# Mutating an antibody Fv against a bacterial nucleotidyltransferase

Target, a bacterial nucleotidyltransferase: MKRIHVTSREEVLRILGAALPELRERYGVRRLALYGSFAHGQPGPESDVDLLVELERPLGLVFVDLVYDLERKLGRKVELLTFDTLKFNQEHPRYQEIALNIQRTLTNVETPTR

Starting Fv, numbered sequentially along each chain: VH: QVQLQESGPGLVAPSQSLSITCTVSGFSLFSAGINWVRQPPGKGLEWLGMIFEAGDTLYNSALKSRLSISKDNSKSQVFLKMNSLHTDDTARYYCARYLSYGDRYWGQGTTLTVSS VL: DIVLTQSPASLSASVGETVTITCRASGNIYNRLAWYQQKQGKSPQLLVYYADDLADGVPSRFSGSGSGTQYSLKINSLQPDDFGSYYCQHRGDNYITFGGGTKLEIK

Predicted complex (target, then binder):
Amino acid sequence: MKRIHVTSREEVLRILGAALPELRERYGVRRLALYGSFAHGQPGPESDVDLLVELERPLGLVFVDLVYDLERKLGRKVELLTFDTLKFNQEHPRYQEIALNIQRTLTNVETPTR
Amino acid sequence: QVQLQESGPGLVAPSQSLSITCTVSGFSLFSAGINWVRQPPGKGLEWLGMIFEAGDTLYNSALKSRLSISKDNSKSQVFLKMNSLHTDDTARYYCARYLSYGDRYWGQGTTLTVSS
Amino acid sequence: DIVLTQSPASLSASVGETVTITCRASGNIYNRLAWYQQKQGKSPQLLVYYADDLADGVPSRFSGSGSGTQYSLKINSLQPDDFGSYYCQHRGDNYITFGGGTKLEIK
């Protein structure tokens, strides 16, 4: 079966952790983190995978390719924000509470260790 | 519910400037980019430019010298400005949300007529 | 920049027929191609992205295909609501461009 469709936090972390070297090389990904229902371990059948990314450089429209690549790897829709956008949201009163809650509840994706 | 609505002057004389406002609701401009697209009467779609979540912009290279896109995230508004209007700029102007990739919403568009 | 050429420019078909619209790119676009439907007097609506992925809520009788420089939109079993204009769109690294459009009219 060539179709992947993640159903758990553990699957997401494993797949993305294995992909980090490729994502770093192709897109300049410095750090990737999971938030939302997958990070809390309670994803629904239709839940998006919510991710934060830190990039070495702005991607412009190439950001679309990163999102699509992540969706292909996970078999689910991906909501991708940058850490810069999250930091900017923390500085704005309208969105401060939401951004701080996301930051407090992050799960970092780690590269596999031996 | 996601909504976008364009508003503009309707009629403008040649050589003048245009300002069209896109007002959004149901999502945050901190987390989504906005495209601008126009359509002359009876003709196809032409991309004008976009503004990203972080405020950086891209423009159609043929129009770049006359275009400026900006936003006010706190007012949920994106602004398209175009200088030195010609009659060829007569079109319906749309704003559209541009997000990862099954989640694109368009406004109804607003008509601009450039005529003396 | 990539130029998209759509064909045919117009097409007449009956309800229940299957039609195919093509979009040719002036260079390899690596499946960075979307299809939009625009009904008369309405805003464009996304049908397909990344060449072959259906947007949410789009009926399965729509399908996209292609690679490289040649892409197609297929509409099986046409419904009355499918008549209108169709546009392909390419997203480059720093620009977006549309094909010239295809008008699909009732025969």
């Amino acid at each position: 079966m060539k179709r992947i469709h993640v159903t758990s936090r553990e699957e997401v972390l494993r797949i993305l952790g294995a992909a980090l070297p490729e994502l770093r090389e192709r897109y300049g990904v410095r750090r990737l983190a999971l938030y939302g229902s997958f990070a809390h371990g309670q994803p629904g059948p239709e839940s998006d995978v919510d991710l934060l990314v830190e990039l070495e450089r702005p991607l412009g429209l190439v950001f679309v390719d990163l999102v699509y690549d992540l969706e292909r790897k996970l078999g689910r829709k991906v909501e991708l924000l940058t850490f810069d956008t999250l930091k900017f949201n923390q500085e704005h009163p309208r969105y401060q509470e939401i951004a701080l809650n996301i930051q407090r509840t992050l799960t970092n994706v780690e590269t596999p260790t031996r | 519910q996601v909504q976008l609505q364009e508003s503009g002057p309707g009629l403008v004389a040649p050589s003048q400037s245009l300002s069209i406002t896109c007002t959004v609701s149901g999502f945050s401009l901190f987390s989504a980019g906005i495209n601008w697209v126009r359509q002359p009467p009876g003709k196809g779609l032409e991309w004008l430019g976009m503004i990203f979540e972080a405020g950086d912009t891209l423009y159609n290279s043929a129009l770049k010298s006359r275009l400026s896109i900006s936003k006010d995230n706190s007012k949920s508004q994106v602004f398209l400005k175009m200088n030195s209007l010609h009659t060829d700029d007569t079109a319906r102007y749309y704003c559209a949300r541009y997000l990862s990739y099954g989640d694109r919403y368009w406004g109804q568009g607003t008509t601009l007529t450039v005529s003396s | 920049d990539i130029v998209l050429t759509q064909s045919p420019a117009s097409l007449s078909a009956s309800v229940g027929e299957t039609v195919t619209i093509t979009c040719r790119a002036s260079g390899n676009i690596y499946n960075r191609l979307a299809w939009y439907q625009q009904k008369q007097g309405k805003s464009p609506q996304l049908l397909v992205y990344y060449a072959d992925d259906l947007a949410d809520g789009v009926p399965s009788r729509f399908s996209g295909s292609g690679s490289g420089t040649q892409y197609s939109l297929k509409i099986n079993s046409l419904q009355p609501d499918d008549f209108g204009s169709y546009y392909c769109q390419h997203r480059g690294d720093n620009y977006i461009t549309f094909g010239g459009g295809t008008k699909l009219e009732i025969k």

Every structure and binding outcome here comes from prediction, not measurement.

## The target helix from Leu61 to Tyr68

The first candidate combines H:Y101I, L:Y49I and L:R91Y (H: and L: mark the binder's heavy and light chains; unprefixed residues are the target's). Its predicted affinity decreases. L:Arg91 forms a salt bridge with Asp65 and a hydrogen bond to the Leu61 backbone; tyrosine hydrogen-bonds to Asp65 but gives up both the charge pairing and the backbone bond. H:Ile101 keeps Val64 and trades Val67 for Tyr68, while L:Ile49 still rests on Tyr68. The lost arginine contacts are a plausible cause, and the starting design remains the incumbent.

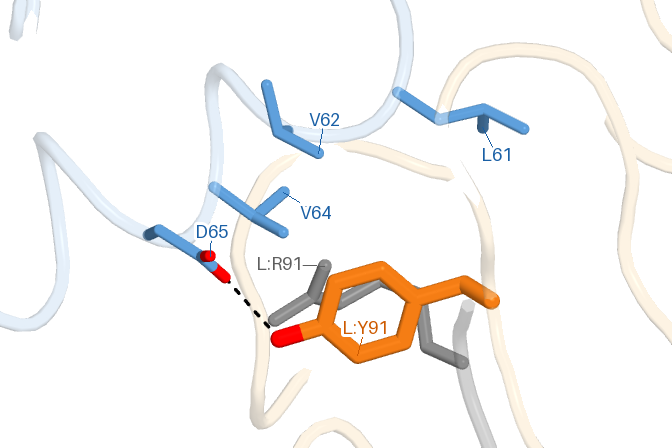
L:R91Y beside Leu61, Val64 and Asp65, with the old side chain gray, the new one orange and target residues blue. Only one of the repeated predictions is pictured each time, with dashes for its possible hydrogen bonds; the text follows the consensus of the predictions, so the two can differ.

H:S28T, H:F52R and H:S100N together are predicted to make a far looser binder than the incumbent. In the incumbent, H:Phe52 lies against Gly60 and Leu61, H:Ser100 meets Val67, and H:Ser28 only grazes Tyr95. The candidate cannot be placed reliably on the target. Arginine may be a poor partner for the nonpolar Leu61, though its effect is not isolated.

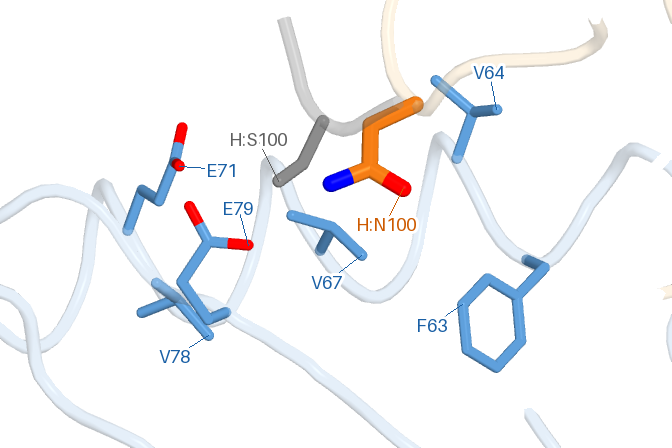
H:S100N near Val64, Val67, Glu71 and Glu79.

Carrying L:G92L alone, the binder is expected to attach much less firmly. L:Gly92 hardly reaches Leu61, yet with leucine no dependable complex emerges. Contacts do not explain this; perhaps CDR-L3 prefers a backbone shape that glycine adopts most easily.

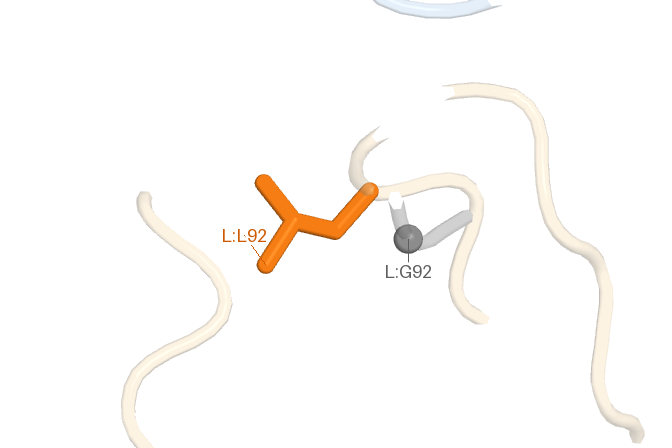
L:G92L laid onto the incumbent's pose, with no target residue close enough to draw.

For L:G92H with L:D93L, the computed verdict is strongly detrimental. The glycine is replaced again, along with L:Asp93, which leans on Val62, and the binding geometry is again uncertain. This fits a sensitive loop without separating the two mutations.

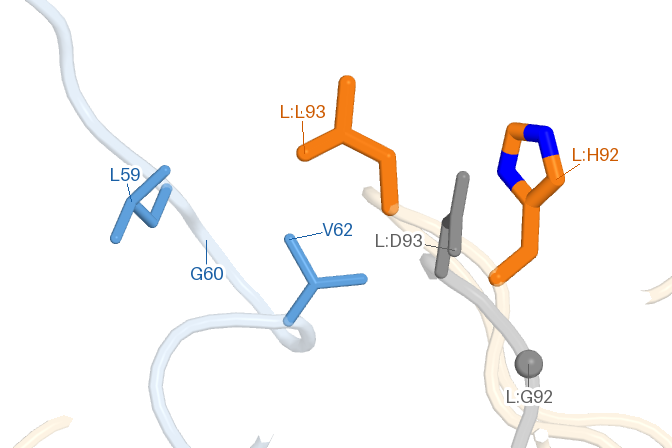
L:G92H and L:D93L near Leu59, Gly60 and Val62.

## The heavy-chain loops and the strand around Glu79

With H:S31K, H:E53Q and H:Y98M, predicted affinity increases. H:Ser31 merely brushes Leu81, whereas the longer, positive lysine reaches Glu79 for a salt bridge. H:Gln53 sheds a negative charge and sits loosely near Leu80 and Thr85. H:Met98 keeps the tyrosine's contact with Val64 and adds Leu61. Elsewhere, H:Asn73 gains a hydrogen bond to Asn89, while L:Asp53 stops packing against Tyr68 and L:Asp56 loses its salt bridge to Lys77. Better charge matching near Glu79 may contribute, but the credit belongs to the trio, which becomes part of the new incumbent.

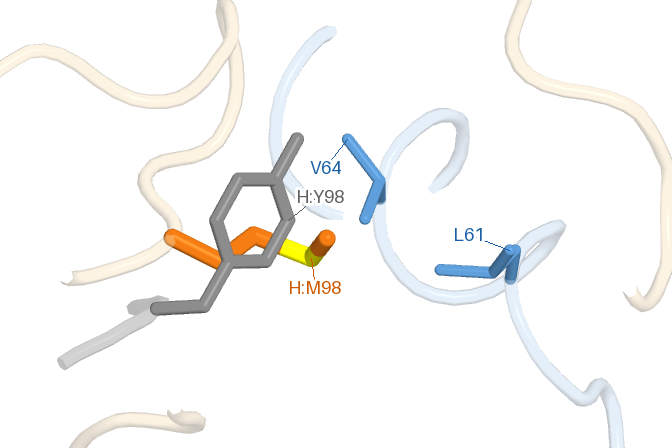
H:Y98M beside Leu61 and Val64.

H:F30L with L:I96Y is predicted to leave the binder neither appreciably tighter nor looser. H:Phe30 covers Leu81, Thr85, Leu86 and Asn89; leucine instead meets Phe88 and Tyr95. L:Tyr96 makes fuller contact with Leu61 than isoleucine does, but H:Met98 leaves Leu61 and the H:Asn73 bond to Asn89 disappears. Gains and losses seem to cancel, and the incumbent stays.

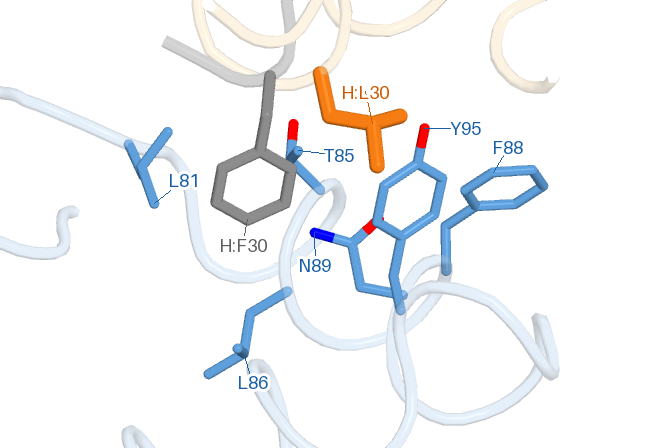
H:F30L among Leu81, Phe88, Asn89 and Tyr95.

Carrying H:K31D, L:Y50L and L:R91F, the binder is expected to hold much less firmly. Its modelled pose changes: H:Asp31 has no stable partner, L:Leu50 leaves Tyr68 and skims Arg26, and L:Phe91 meets Val62. The salt bridges from H:Lys31 to Glu79 and from L:Arg91 to Asp65 are gone. Removing positive charges and adding a negative one probably suits this acidic surface poorly.

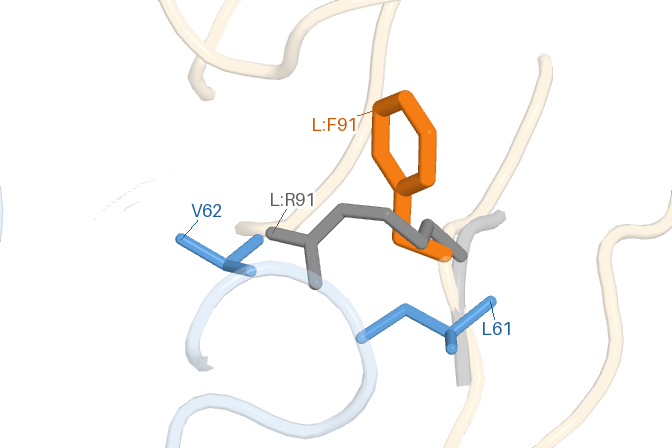
L:R91F near Leu61 and Val62, with the incumbent laid onto the new pose.

## The light-chain loops around Asp65

The computed verdict on L:R91I, L:G92Y and L:D93F is detrimental. L:Ile91 touches Leu61 but lacks the arginine's backbone hydrogen bond, Val64 contact and Asp65 salt bridge. L:Phe93 preserves the incumbent's main-chain bond to Leu61 but loses Val62. Like glycine, L:Tyr92 only grazes Leu61, so a large residue here does not always abolish the pose. New heavy-chain contacts with Thr85 and Tyr95 apparently fail to compensate.

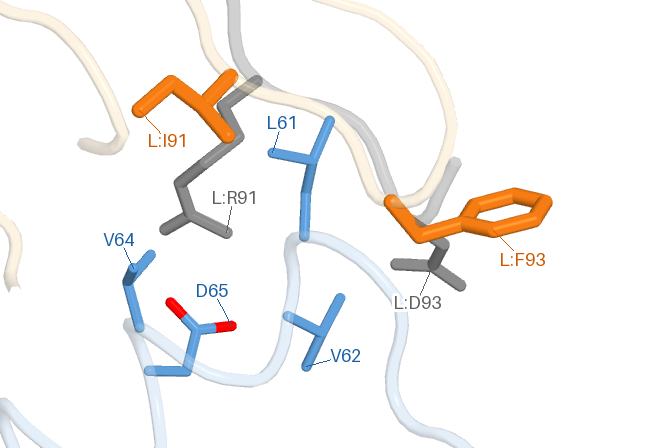
L:R91I and L:D93F beside Leu61, Val62, Val64 and Asp65.

With L:R32N, L:Y50A and L:G92V, predicted affinity falls sharply. The mutations remove the arginine that pairs with Asp65, the ring that lies on Tyr68 and the loop glycine. No trustworthy pose remains, and any of the three could be responsible.

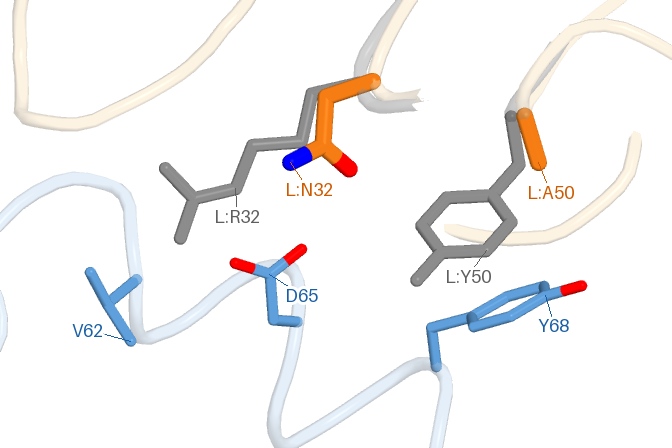
L:R32N and L:Y50A laid onto the incumbent's pose near Val62, Asp65 and Tyr68.

## CDR-H1 and the Tyr95 patch

H:S28L is predicted to make a tighter binder than the incumbent. Serine has no consistent contact, while leucine just reaches Tyr95 and Ile98. H:Gln53 now hydrogen-bonds to the backbones of Leu80 and Thr82 and rests on Leu81, although H:Phe30 loses Thr85 and H:Met98 loses Leu61 and Val64. Since the leucine's own contact is light, some of its benefit may come from reseating the heavy chain against the strand. The mutation is carried forward.

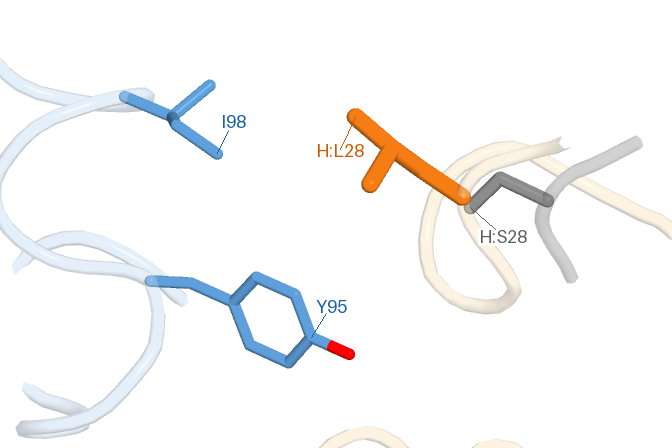
H:S28L near Tyr95 and Ile98.

Carrying H:F30Q and L:I96D, the binder is expected to attach far less firmly. In the incumbent, H:Phe30 nestles against Leu81, Asn89 and Tyr95, and L:Ile96 against Leu61. The candidate has no convincing placement. Leucine and tyrosine are tolerated at these same positions, which suggests that at least one of them needs a substantial nonpolar surface.

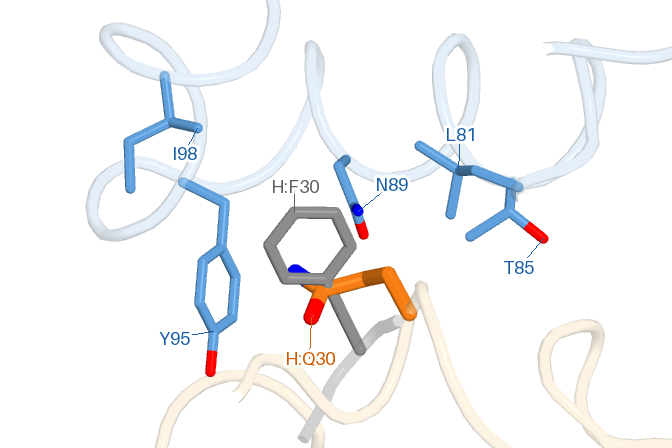
H:F30Q among Leu81, Asn89 and Tyr95.

## The Thr82 and Leu61 regions

For H:A54E with L:R91T, the computed verdict is beneficial. H:Ala54 scarcely meets Thr85; glutamate packs against Thr82 and hydrogen-bonds to it, despite the nearby negative Asp84. By this stage L:Arg91 only packs against Leu61 and Val64, so threonine, which keeps Leu61, has no salt bridge to forfeit. That may be why this replacement is affordable. H:Met98 regains Val64, H:Asn73 loses its packing against Tyr95, and L:Asp93 comes close to the like-charged Asp65. Both mutations enter the incumbent, their separate effects unknown.

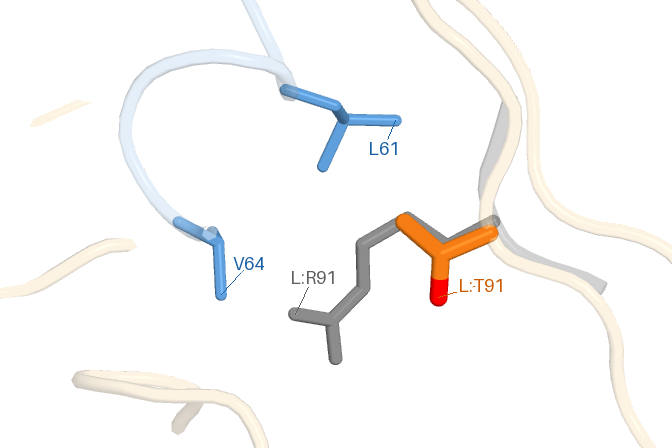
L:R91T beside Leu61 and Val64.

With H:F30R and L:D93N, predicted affinity drops steeply. Asparagine could in principle ease repulsion from Asp65 while keeping the main-chain bond to Leu61, but no reliable complex is available to show it. A charged arginine in place of the ring against Leu81 and Tyr95 is a reasonable suspect, although every candidate that alters L:Asp93 also loses ground.

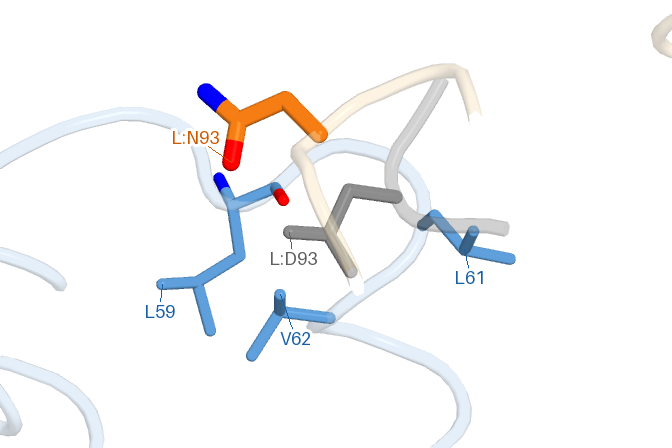
L:D93N near Leu59, Leu61 and Val62.

H:M50R, H:E54G and H:L99V are predicted to make a looser binder. H:Arg50 still contacts Leu61, as methionine does, and H:Val99 remains peripheral like the leucine. Glycine gives up the glutamate's hold on Thr82, and neighbouring H:Gln53 loses its bonds to Thr85 and the Thr82 backbone. Thinning this polar network plausibly costs affinity, as might placing a charge beside Leu61.

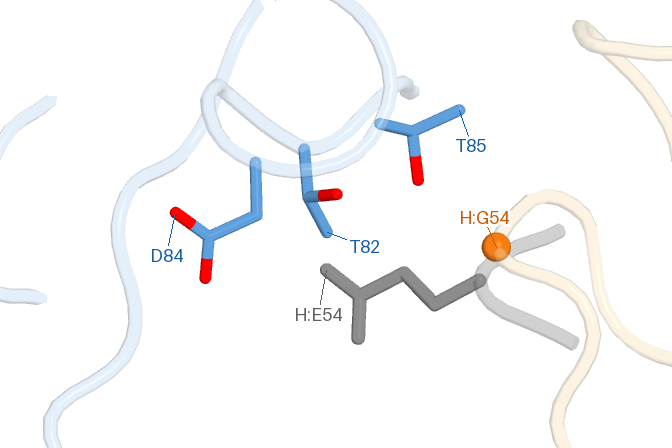
H:E54G near Thr82, Asp84 and Thr85.

Carrying H:M50S and H:E54Y, the binder is expected to attach less firmly. The short serine hardly reaches Leu61, and tyrosine lies on Thr82 without the glutamate's hydrogen bond. L:Asp93 also loses its main-chain bond to Leu61. These losses seem to outweigh new contacts from H:Leu28 to Ile98, H:Met98 to Leu61 and H:Ser100 to Glu71.

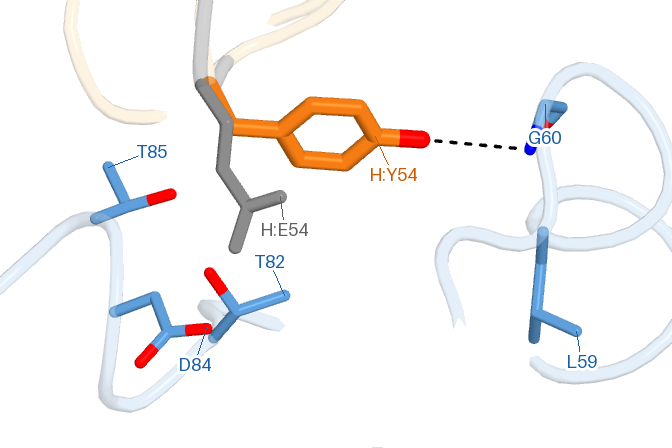
H:E54Y near Thr82, Asp84 and Thr85.

## The whole interface

The best design carries H:S28L, H:S31K, H:E53Q, H:A54E, H:Y98M and L:R91T. It is predicted to bind far better than the start, through a confidently modelled interface.

Final Fv: VH: QVQLQESGPGLVAPSQSLSITCTVSGFLLFKAGINWVRQPPGKGLEWLGMIFQEGDTLYNSALKSRLSISKDNSKSQVFLKMNSLHTDDTARYYCARMLSYGDRYWGQGTTLTVSS VL: DIVLTQSPASLSASVGETVTITCRASGNIYNRLAWYQQKQGKSPQLLVYYADDLADGVPSRFSGSGSGTQYSLKINSLQPDDFGSYYCQHTGDNYITFGGGTKLEIK

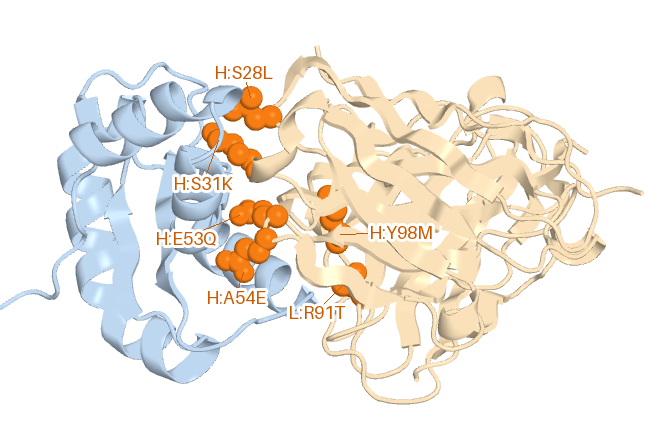
The final complex, with the target pale blue, the binder pale orange and the mutated side chains as orange spheres.

Along the target helix, the predictions favor nonpolar cover for Leu61, supplied by H:Met50, H:Phe52, H:Leu58 and L:Ile96, with L:Thr91 alongside. H:Met98 and H:Tyr101 cover Val64, and the rings of L:Tyr49 and L:Tyr50 meet Tyr68. The favored design also pairs opposite charges: H:Lys31 with Glu79, L:Arg32 with Asp65, and L:Asp56 once more with Lys77.

Near Tyr95, the predictions favor hydrophobic side chains, as in H:Leu28 and H:Phe30. From Leu80 to Thr85 they favor hydrogen-bonding ones, as in H:Gln53 and H:Glu54.

They disfavor replacing L:Gly92, putting polar or charged residues in place of H:Phe30 or the nonpolar group around Leu61, and facing Glu79 with an acid. Only H:S28L and L:G92L are tested alone, so the other preferences are inferred from combined mutations and modelled contacts.